# Design review: a minibinder against bacterial IF-3

The target was bacterial translation initiation factor IF-3.

Target sequence: MEKRYRVNWQIRAKDVRVIDPDGKQIGIMPLREALRKAEEYGLDLVEVAPNADPPVCRIMDYGKFKYIQSKKAQEAKRKQHAATQIKEIKLRPSTDEHDLQIKLRKIKEFLGDGHKTKVRIIFRGRELAHKEVGEGLMQRILQEVSGIGKPDYQPKFEGRQIVVMLSPLSSKG

Starting binder sequence: GYERVYVSVSRDENGELQLNVRIVHYDDDLPPGEELYSTTYTLPYDPKDADLVPKLVDLFLQQ

Structure prediction before any mutation:
Amino acid sequence: MEKRYRVNWQIRAKDVRVIDPDGKQIGIMPLREALRKAEEYGLDLVEVAPNADPPVCRIMDYGKFKYIQSKKAQEAKRKQHAATQIKEIKLRPSTDEHDLQIKLRKIKEFLGDGHKTKVRIIFRGRELAHKEVGEGLMQRILQEVSGIGKPDYQPKFEGRQIVVMLSPLSSKG
Amino acid sequence: GYERVYVSVSRDENGELQLNVRIVHYDDDLPPGEELYSTTYTLPYDPKDADLVPKLVDLFLQQ
Repeated sequence: MEKRYRVNWQIRAKDVRVIDPDGKQIGIMPLREALRKAEEYGLDLVEVAPNADPPVCRIMDYGKFKYIQSKKAQEAKRKQHAATQIKEIKLRPSTDEHDLQIKLRKIKEFLGDGHKTKVRIIFRGRELAHKEVGEGLMQRILQEVSGIGKPDYQPKFEGRQIVVMLSPLSSKG
Repeated sequence: GYERVYVSVSRDENGELQLNVRIVHYDDDLPPGEELYSTTYTLPYDPKDADLVPKLVDLFLQQ
């Protein structure tokens, strides 16, 4: 939620305490004089402390100030919502032994490094007539990684693929 | 090997925008066109974020 400040002609006080752009207090003066001084700098008069007696105003670029405040709020929100990372390995039911060993090595590497790893077996064309081949491949993969990772749920068929999410048994970092 | 980067925007379970960055890795030991693995990063998305491009570059360089 952005705080809204009264600026320039929106300020209603008769007298205001003025702070220059460098943070130095200029003094207490009538509003009209404070507005003139802000104009001499080519800047805005911003009522930063309306509840003070007299209210405190600062001469600043209000557009730039709003931009900076908005950016600081975005940075705080961004730190709260850290990026998440998921590794994914795709196979076919027809994946040969050589290619399977390459991909198994990566699955084991990711789990050993503490990464969640999604495994998908994609069926195309005639492979859909032989779902047992892909199911057997998935069971083999689960067996091969059982010492370092576990499925978050039982592998399930979704359209033309079998999908599982694997979580590492030990977390890194 | 080489990489391809895919970027998309979606909403999370709370309805807030998120950026999905999928980096696909290829290996010369696999048949042409077959990916070895991919990495998907999901992060908060603000279309007015001036730092968006640097963030994407940083994600790519972490590979």

All structures and binding effects described here were computed, and none was measured.

## The pairing strand and the loop before it

Trial 1, S38A, gave essentially no predicted change from the starting design, which remained the current lead. Ser38, in the binder's third strand, hydrogen-bonded to target Glu88 through both backbone and side chain. Alanine kept only the backbone pairing, which suggested that the hydroxyl was dispensable.

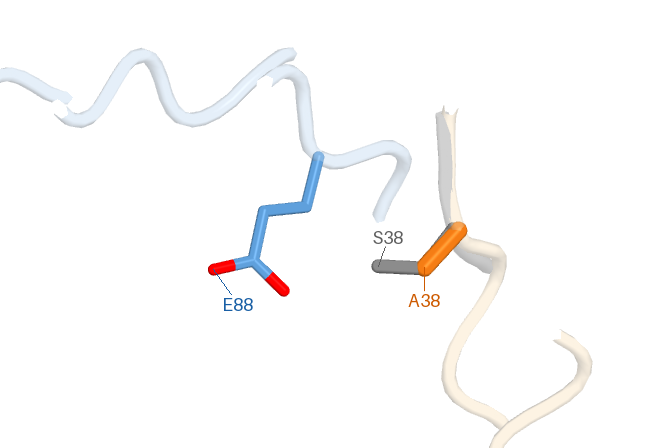
S38A beside target Glu88, with the old side chain in gray, the new one in orange and the target's residues in blue. Here and below, any dashes link polar atoms that lie close in one sampled model; the discussion ignores those that don't recur across predictions.

Once E35D/L36D was in the sequence in trial 2, predicted affinity was lower. In the binder's loop, Asp35 kept the salt bridge to target Lys90. At the start of the third strand, Asp36 replaced leucine's packing against target Lys106 with a salt bridge. The binder shifted, separating its Leu30 from target Asp99 and breaking the salt bridge from its Glu34 to target Lys103. The new charge pair apparently did not cover these losses, though neither substitution was tested alone.

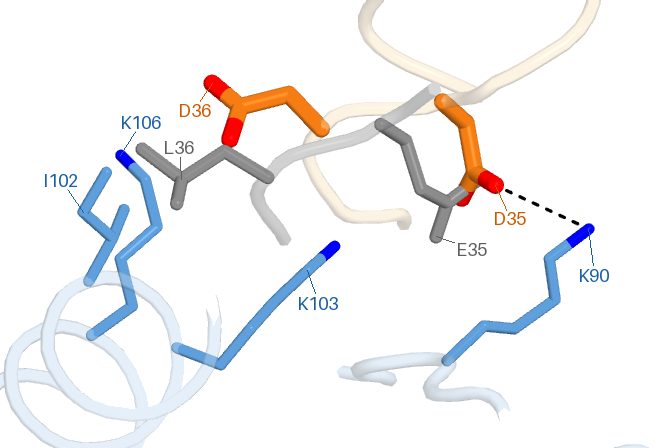
E35D/L36D with target Lys90, Ile102, Lys103 and Lys106.

In trial 3, E34D/L43Q had a neutral influence on modelled binding. The shorter Asp34 in the binder's loop still formed a salt bridge with target Lys103, but no longer packed against it and lay near the like charge of target Asp99. At the far end of the third strand, Gln43 gave up leucine's contact with target Ala83. These losses seemed tolerable, but the pair was not carried forward.

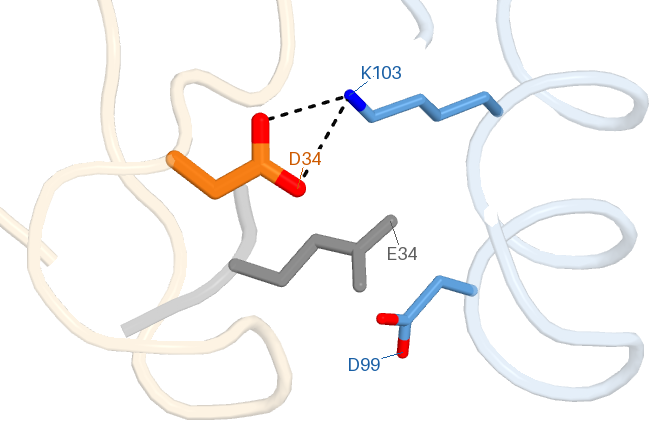
E34D with target Asp99 and Lys103.

Trial 4, T40V/L56I, was a predicted improvement and became the current lead. Binder Val40 preserved the strand's backbone hydrogen bond to target Ile86 and added packing against target Glu88. Valine has threonine's branched, strand-friendly shape with a methyl in place of the hydroxyl, which may have suited the aliphatic part of that glutamate. Position 56, in the binder's helix, made no stable target contact before or after. The gain could not be assigned to either substitution alone.

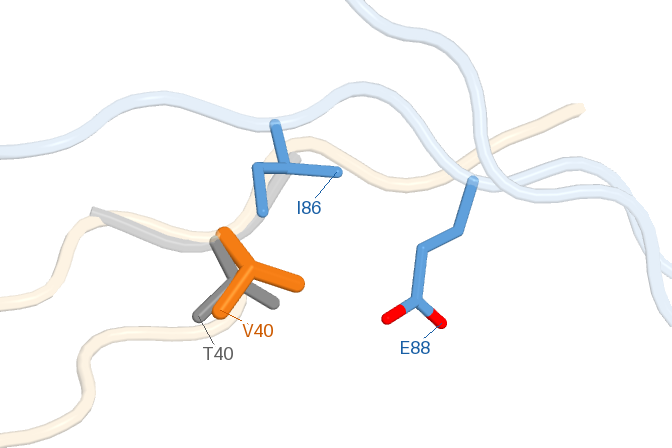
T40V with target Ile86 and Glu88.

With R22D/L36Y in place in trial 5, computed affinity fell. Arg22, in the binder's second strand, had formed a salt bridge with target Glu88 in the current lead, whereas Asp22 found no lasting partner. Binder Tyr36 left the leucine's site on target Lys106 to pack against and hydrogen-bond with target Lys90. The binder settled differently: its Asp27 reached target Lys106 and its Pro31 met target Asp99 and Lys103, while its Leu30 and Glu35 lost their packing. Either substitution could have driven this rearrangement.

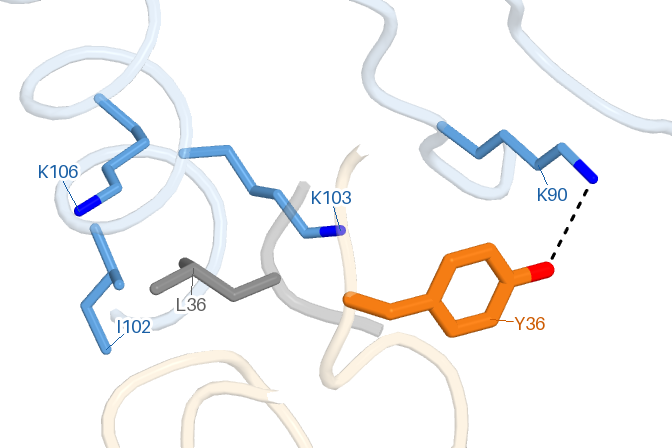
L36Y with target Lys90, Ile102, Lys103 and Lys106.

## The strand's side chains near target Phe110 and Glu88

In trial 6, Y37I/T42H strongly disfavored predicted binding. Binder Tyr37 had rested against target Ile89, Lys106 and Phe110, where a strand and a helix of the target meet. Isoleucine touched the same residues, although a smaller, nonaromatic side chain may have filled the site less well. Binder His42 lost threonine's backbone hydrogen bond to target Thr84 and only grazed that residue and target Ile86. Fraying of the strand pairing was therefore another plausible cause.

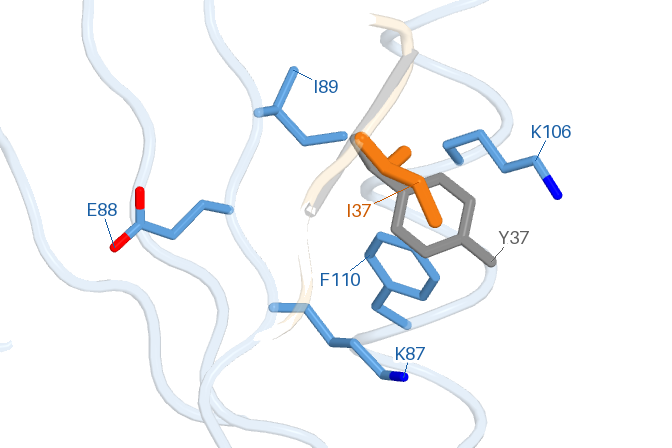
Y37I with target Lys87, Glu88, Ile89, Lys106 and Phe110.

Trial 7, L36F/Y37Q, was a large predicted regression from the current lead. The variant could not be placed reliably on the target, so its contacts were unknown. Binder Leu36 and Tyr37 had together covered a patch formed by target Ile89, Phe110 and the long side chain of Lys106. Enlarging one residue while making its neighbor polar and nonaromatic probably disrupted that fit.

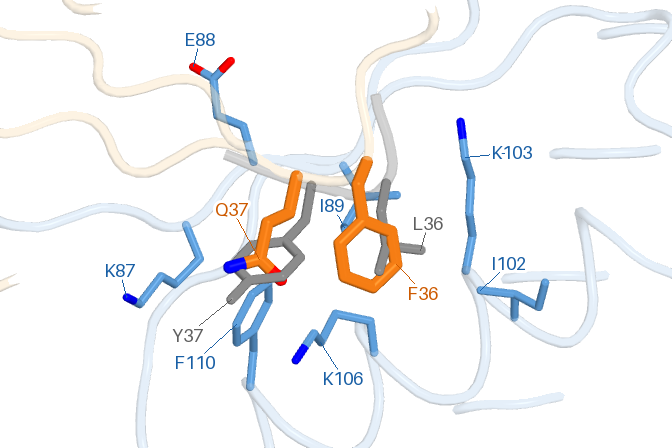
L36F/Y37Q shown with target residues including Ile89, Lys103, Lys106 and Phe110.

After S38K was introduced in trial 8, expected affinity was about the same. Binder Lys38 retained the backbone bond to target Glu88 and packed against that residue, but also brought a positive charge close to target Arg120. The two effects may have cancelled, or the side chain at this position may simply have mattered little.

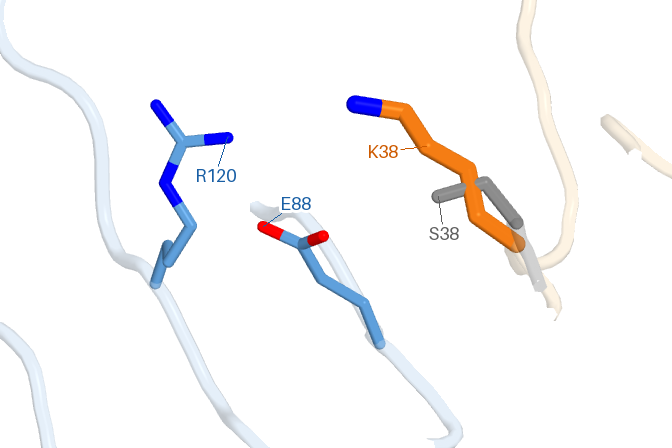
S38K with target Glu88 and Arg120.

In trial 9, Y37W/T42S disfavored modelled binding. Binder Ser42 maintained the backbone bond to target Thr84. Binder Trp37 still lay against target Lys106 and Phe110, but contacted Lys87 in place of Ile89. The larger ring may have been unable to sit where tyrosine did, although serine's weaker preference for strands could also have contributed.

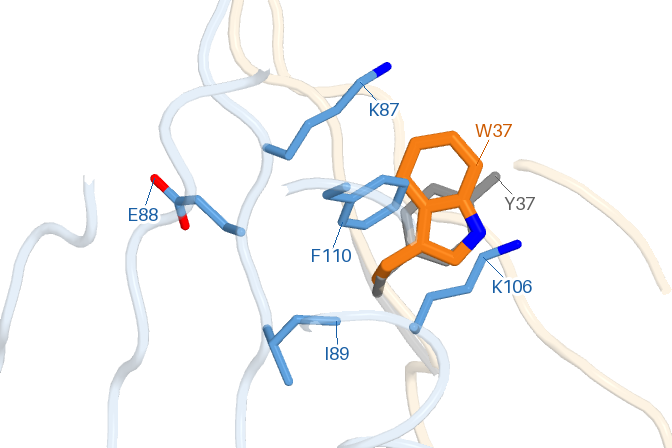
Y37W with target Lys87, Glu88, Ile89, Lys106 and Phe110.

## The loop facing target Asp99 and Lys103

Trial 10, E34D alone, produced no appreciable predicted change from the current lead. Either acid in the binder's loop formed a salt bridge with target Lys103 while lying near target Asp99. Together with trial 3, this suggested that the length of the acidic side chain was unimportant here.

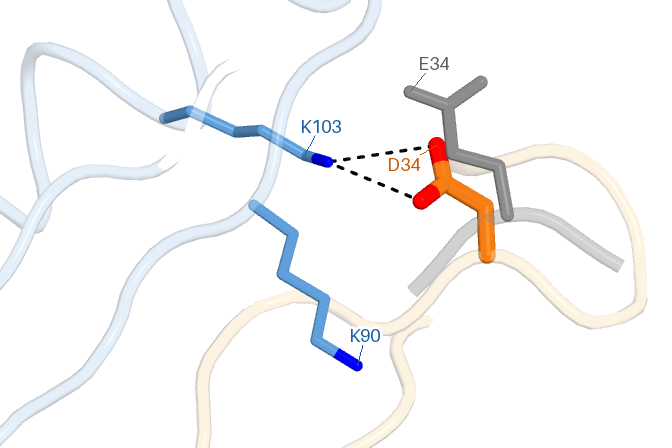
E34D with target Lys90 and Lys103.

Once P31N was in the sequence in trial 11, predicted affinity was essentially unchanged. Binder Pro31 had only brushed target Asp99, whereas asparagine packed against it and hydrogen-bonded to both it and target Asp96. Nearby, binder Asp29 gained a backbone hydrogen bond to target His98, and binder Leu30 reached target Ile102. The added contacts brought no clear benefit, perhaps because exposed polar groups bond about as well with water. Proline stayed in the current lead.

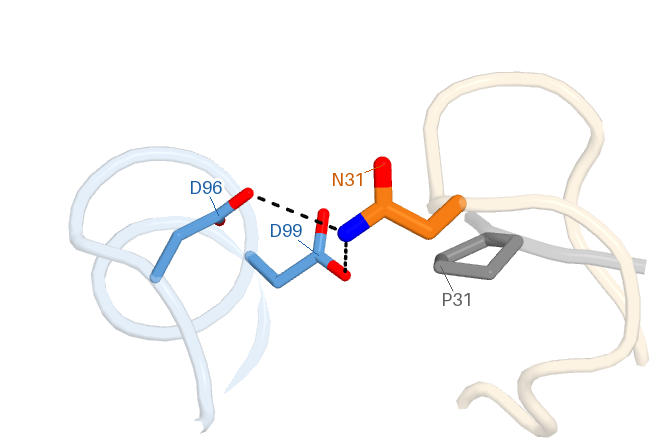
P31N with target Asp96 and Asp99.

## The binder's sheet and helix

In trial 12, Q18Y/S38A was neutral for computed binding. Position 18, in the binder's second strand, had no persistent target contact as either glutamine or tyrosine. Binder Ala38 again held the backbone pairing with target Glu88, and binder Glu35 came near that same acid without an evident net penalty.

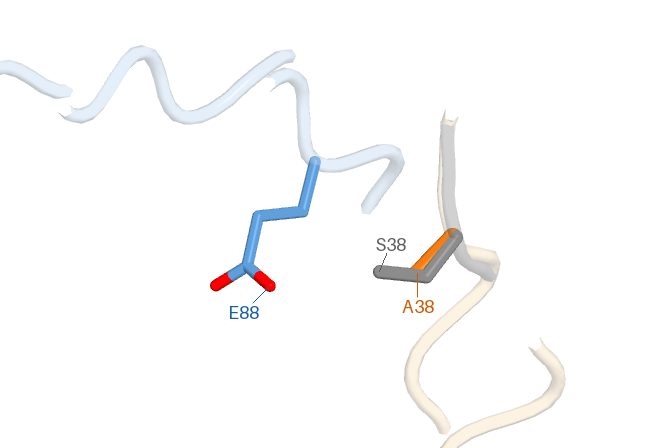
S38A beside target Glu88.

Trial 13, S38A/K55L, improved on the current lead in the predictions, and both substitutions were carried forward alongside T40V/L56I. Ala38 behaved as before. In the binder's helix, Lys55 had made no stable target contact, but Leu55 packed against target Gln80. Binder Leu59 also gained contact with Gln80, and binder Leu43 with target Lys79. Since S38A had been neutral in trials 1 and 12, K55L was the likelier source of the gain. The facing target helix is rich in lysine, so exchanging a positive charge for a nonpolar side chain plausibly helped the helices pack together.

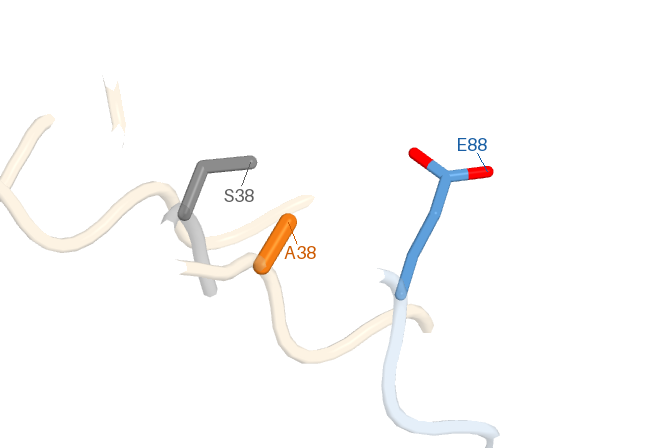
The S38A substitution of S38A/K55L, with target Glu88.

## Across the loop and sheet

With L30E/V40A in the sequence in trial 14, predicted affinity was far lower, and no dependable bound arrangement emerged. In the current lead, binder Leu30 had packed against target Asp99 and Lys103, while binder Val40 paired with the backbone of target Ile86. Glutamate could have been repelled by Asp99, and alanine could have weakened the strand. With no reliable structure and no separate tests, both explanations remained conjecture.

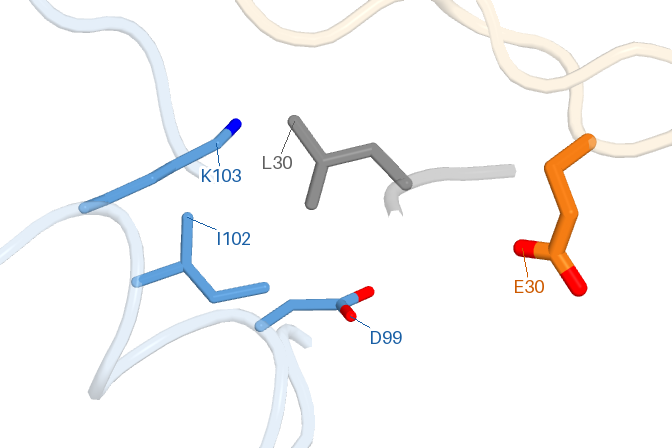
L30E laid onto the earlier design's pose, with target Asp99, Ile102 and Lys103.

In trial 15, Y37W/V40T worked against predicted binding. As in trial 9, binder Trp37 exchanged target Ile89 for Lys87 while staying on Lys106 and Phe110. Binder Thr40 kept the backbone bond to target Ile86 and added a hydrogen bond to target Glu88, and binder Leu55 picked up target Ala76. The repeated loss of Ile89 strengthened the case against tryptophan, but this variant also reversed part of trial 4, so the causes could not be separated.

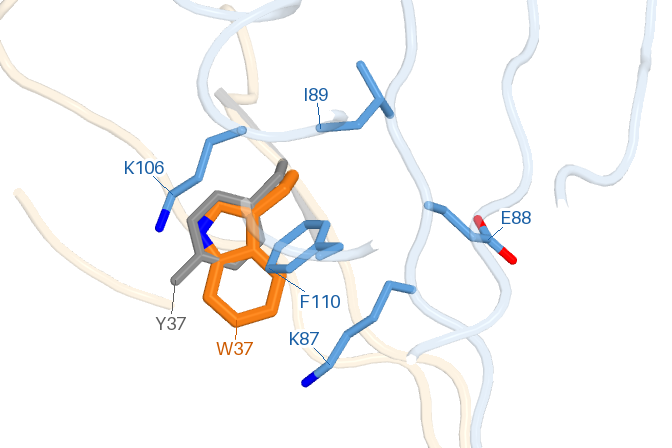
The Y37W substitution of Y37W/V40T, with target Lys87, Glu88, Ile89, Lys106 and Phe110.

Trial 16, R22K, was computed to be about level with the current lead. From the binder's second strand, lysine preserved arginine's salt bridge to target Glu88. It remained near the positive charge of target Arg120, though no longer near target Lys90. Either basic residue appeared adequate.

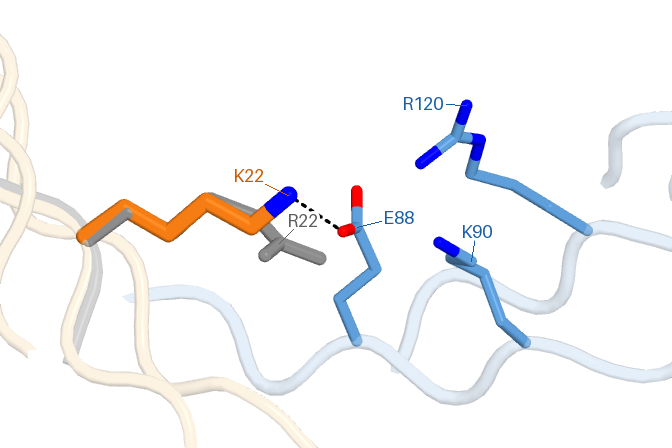
R22K with target Glu88, Lys90 and Arg120.

After L30M/L36E was introduced in trial 17, expected affinity was lower. In the binder's loop, Met30 stayed against target Lys103 but traded target Asp99 for Ile102. Binder Glu36 still packed against target Lys106 and added a backbone hydrogen bond to Lys103, while binder Glu34 lost its salt bridge to Lys103. That bridge had also broken in trial 2, hinting that an acid at position 36 disturbed the neighboring charge pairs. A cost from methionine could not be excluded.

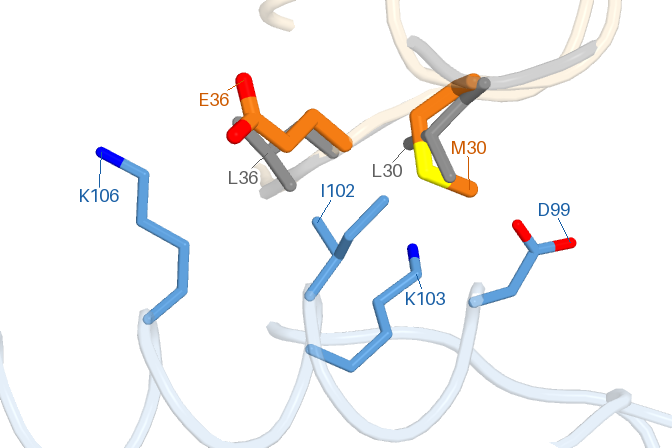
L30M/L36E with target Asp99, Ile102, Lys103 and Lys106.

In trial 18, P31D favored predicted binding and was kept. The local contacts did not explain this, since the binder's loop exchanged proline's marginal touch on target Asp99 for a like charge close to it. Elsewhere, binder Leu30 moved from target Lys103 to Ile102, binder Thr42 added a hydrogen bond involving the backbone with target Thr84, and binder Asp51 formed a salt bridge with target Lys72. Binder Glu34 no longer lay near Asp99, and binder Leu55 left target Gln80. Removing proline may have let the interface readjust, but P31N had been neutral on an earlier lead, so aspartate's charge or the intervening substitutions probably mattered too.

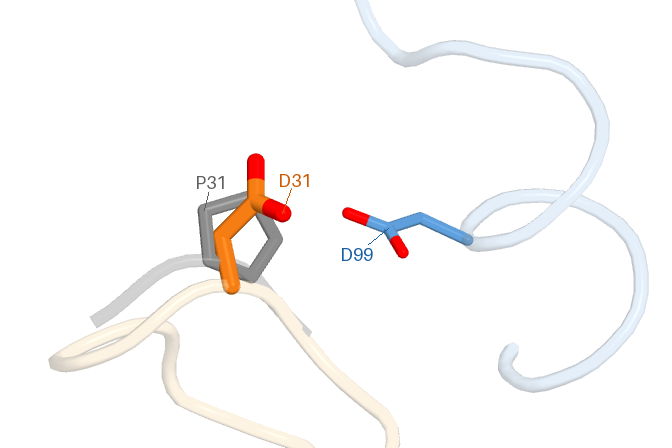
P31D beside target Asp99.

## The whole interface

The best design came from trial 18 and carried P31D/S38A/T40V/K55L/L56I. It was predicted to bind far better than the starting design, and its interface was modelled with confidence.

Final binder sequence: GYERVYVSVSRDENGELQLNVRIVHYDDDLDPGEELYATVYTLPYDPKDADLVPLIVDLFLQQ

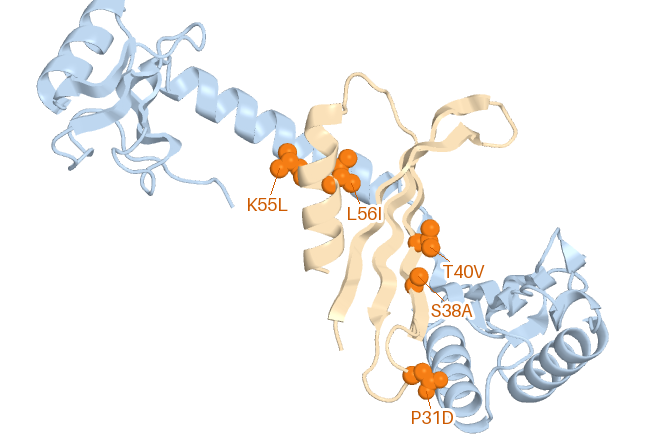
The whole final complex, with the target in pale blue, the binder in pale orange and the side chains that differ from the start as orange spheres.

## What the predictions favored against IF-3

The predictions favored a binder strand paired with the target's strand, through backbone bonds from binder positions 38, 40 and 42 to target Glu88, Ile86 and Thr84. Position 38 accepted serine, alanine or lysine. The best design had branched, strand-forming residues at the other two, Val40 and Thr42, although neither position was varied alone. Between them, binder Thr39 and Tyr41 engaged target Lys87 and Gln85 and were never substituted.

At one end of the strand, the favored arrangement put binder Tyr37 against target Ile89, Lys106 and Phe110, with nonpolar Leu36 beside it and Leu30 on the same target helix. Around this patch, acids at binder positions 34 and 35 met target Lys103 and Lys90, and arginine or lysine at binder position 22 met target Glu88. Aspartate was preferred to proline at binder position 31, for reasons that remained unclear.

At the other end, the predictions favored a nonpolar helix face. Binder Leu52, Leu55, Ile56, Leu59 and Phe60 lay along the target from Lys72 to Ala83, with binder Asp49 and Asp51 pairing with target Lys79 and Lys72.

The changes to avoid were those found in variants with weaker predicted binding: replacing binder Tyr37, putting an acid or an aromatic ring at position 36, and disturbing Leu30, Val40 or Thr42. Aspartate at binder positions 22 and 35 also appeared in such variants. All of these came in paired substitutions, so each warning was firmer for the pair than for its parts. Added surface hydrogen bonds or salt bridges were not by themselves a reliable sign of better predicted binding.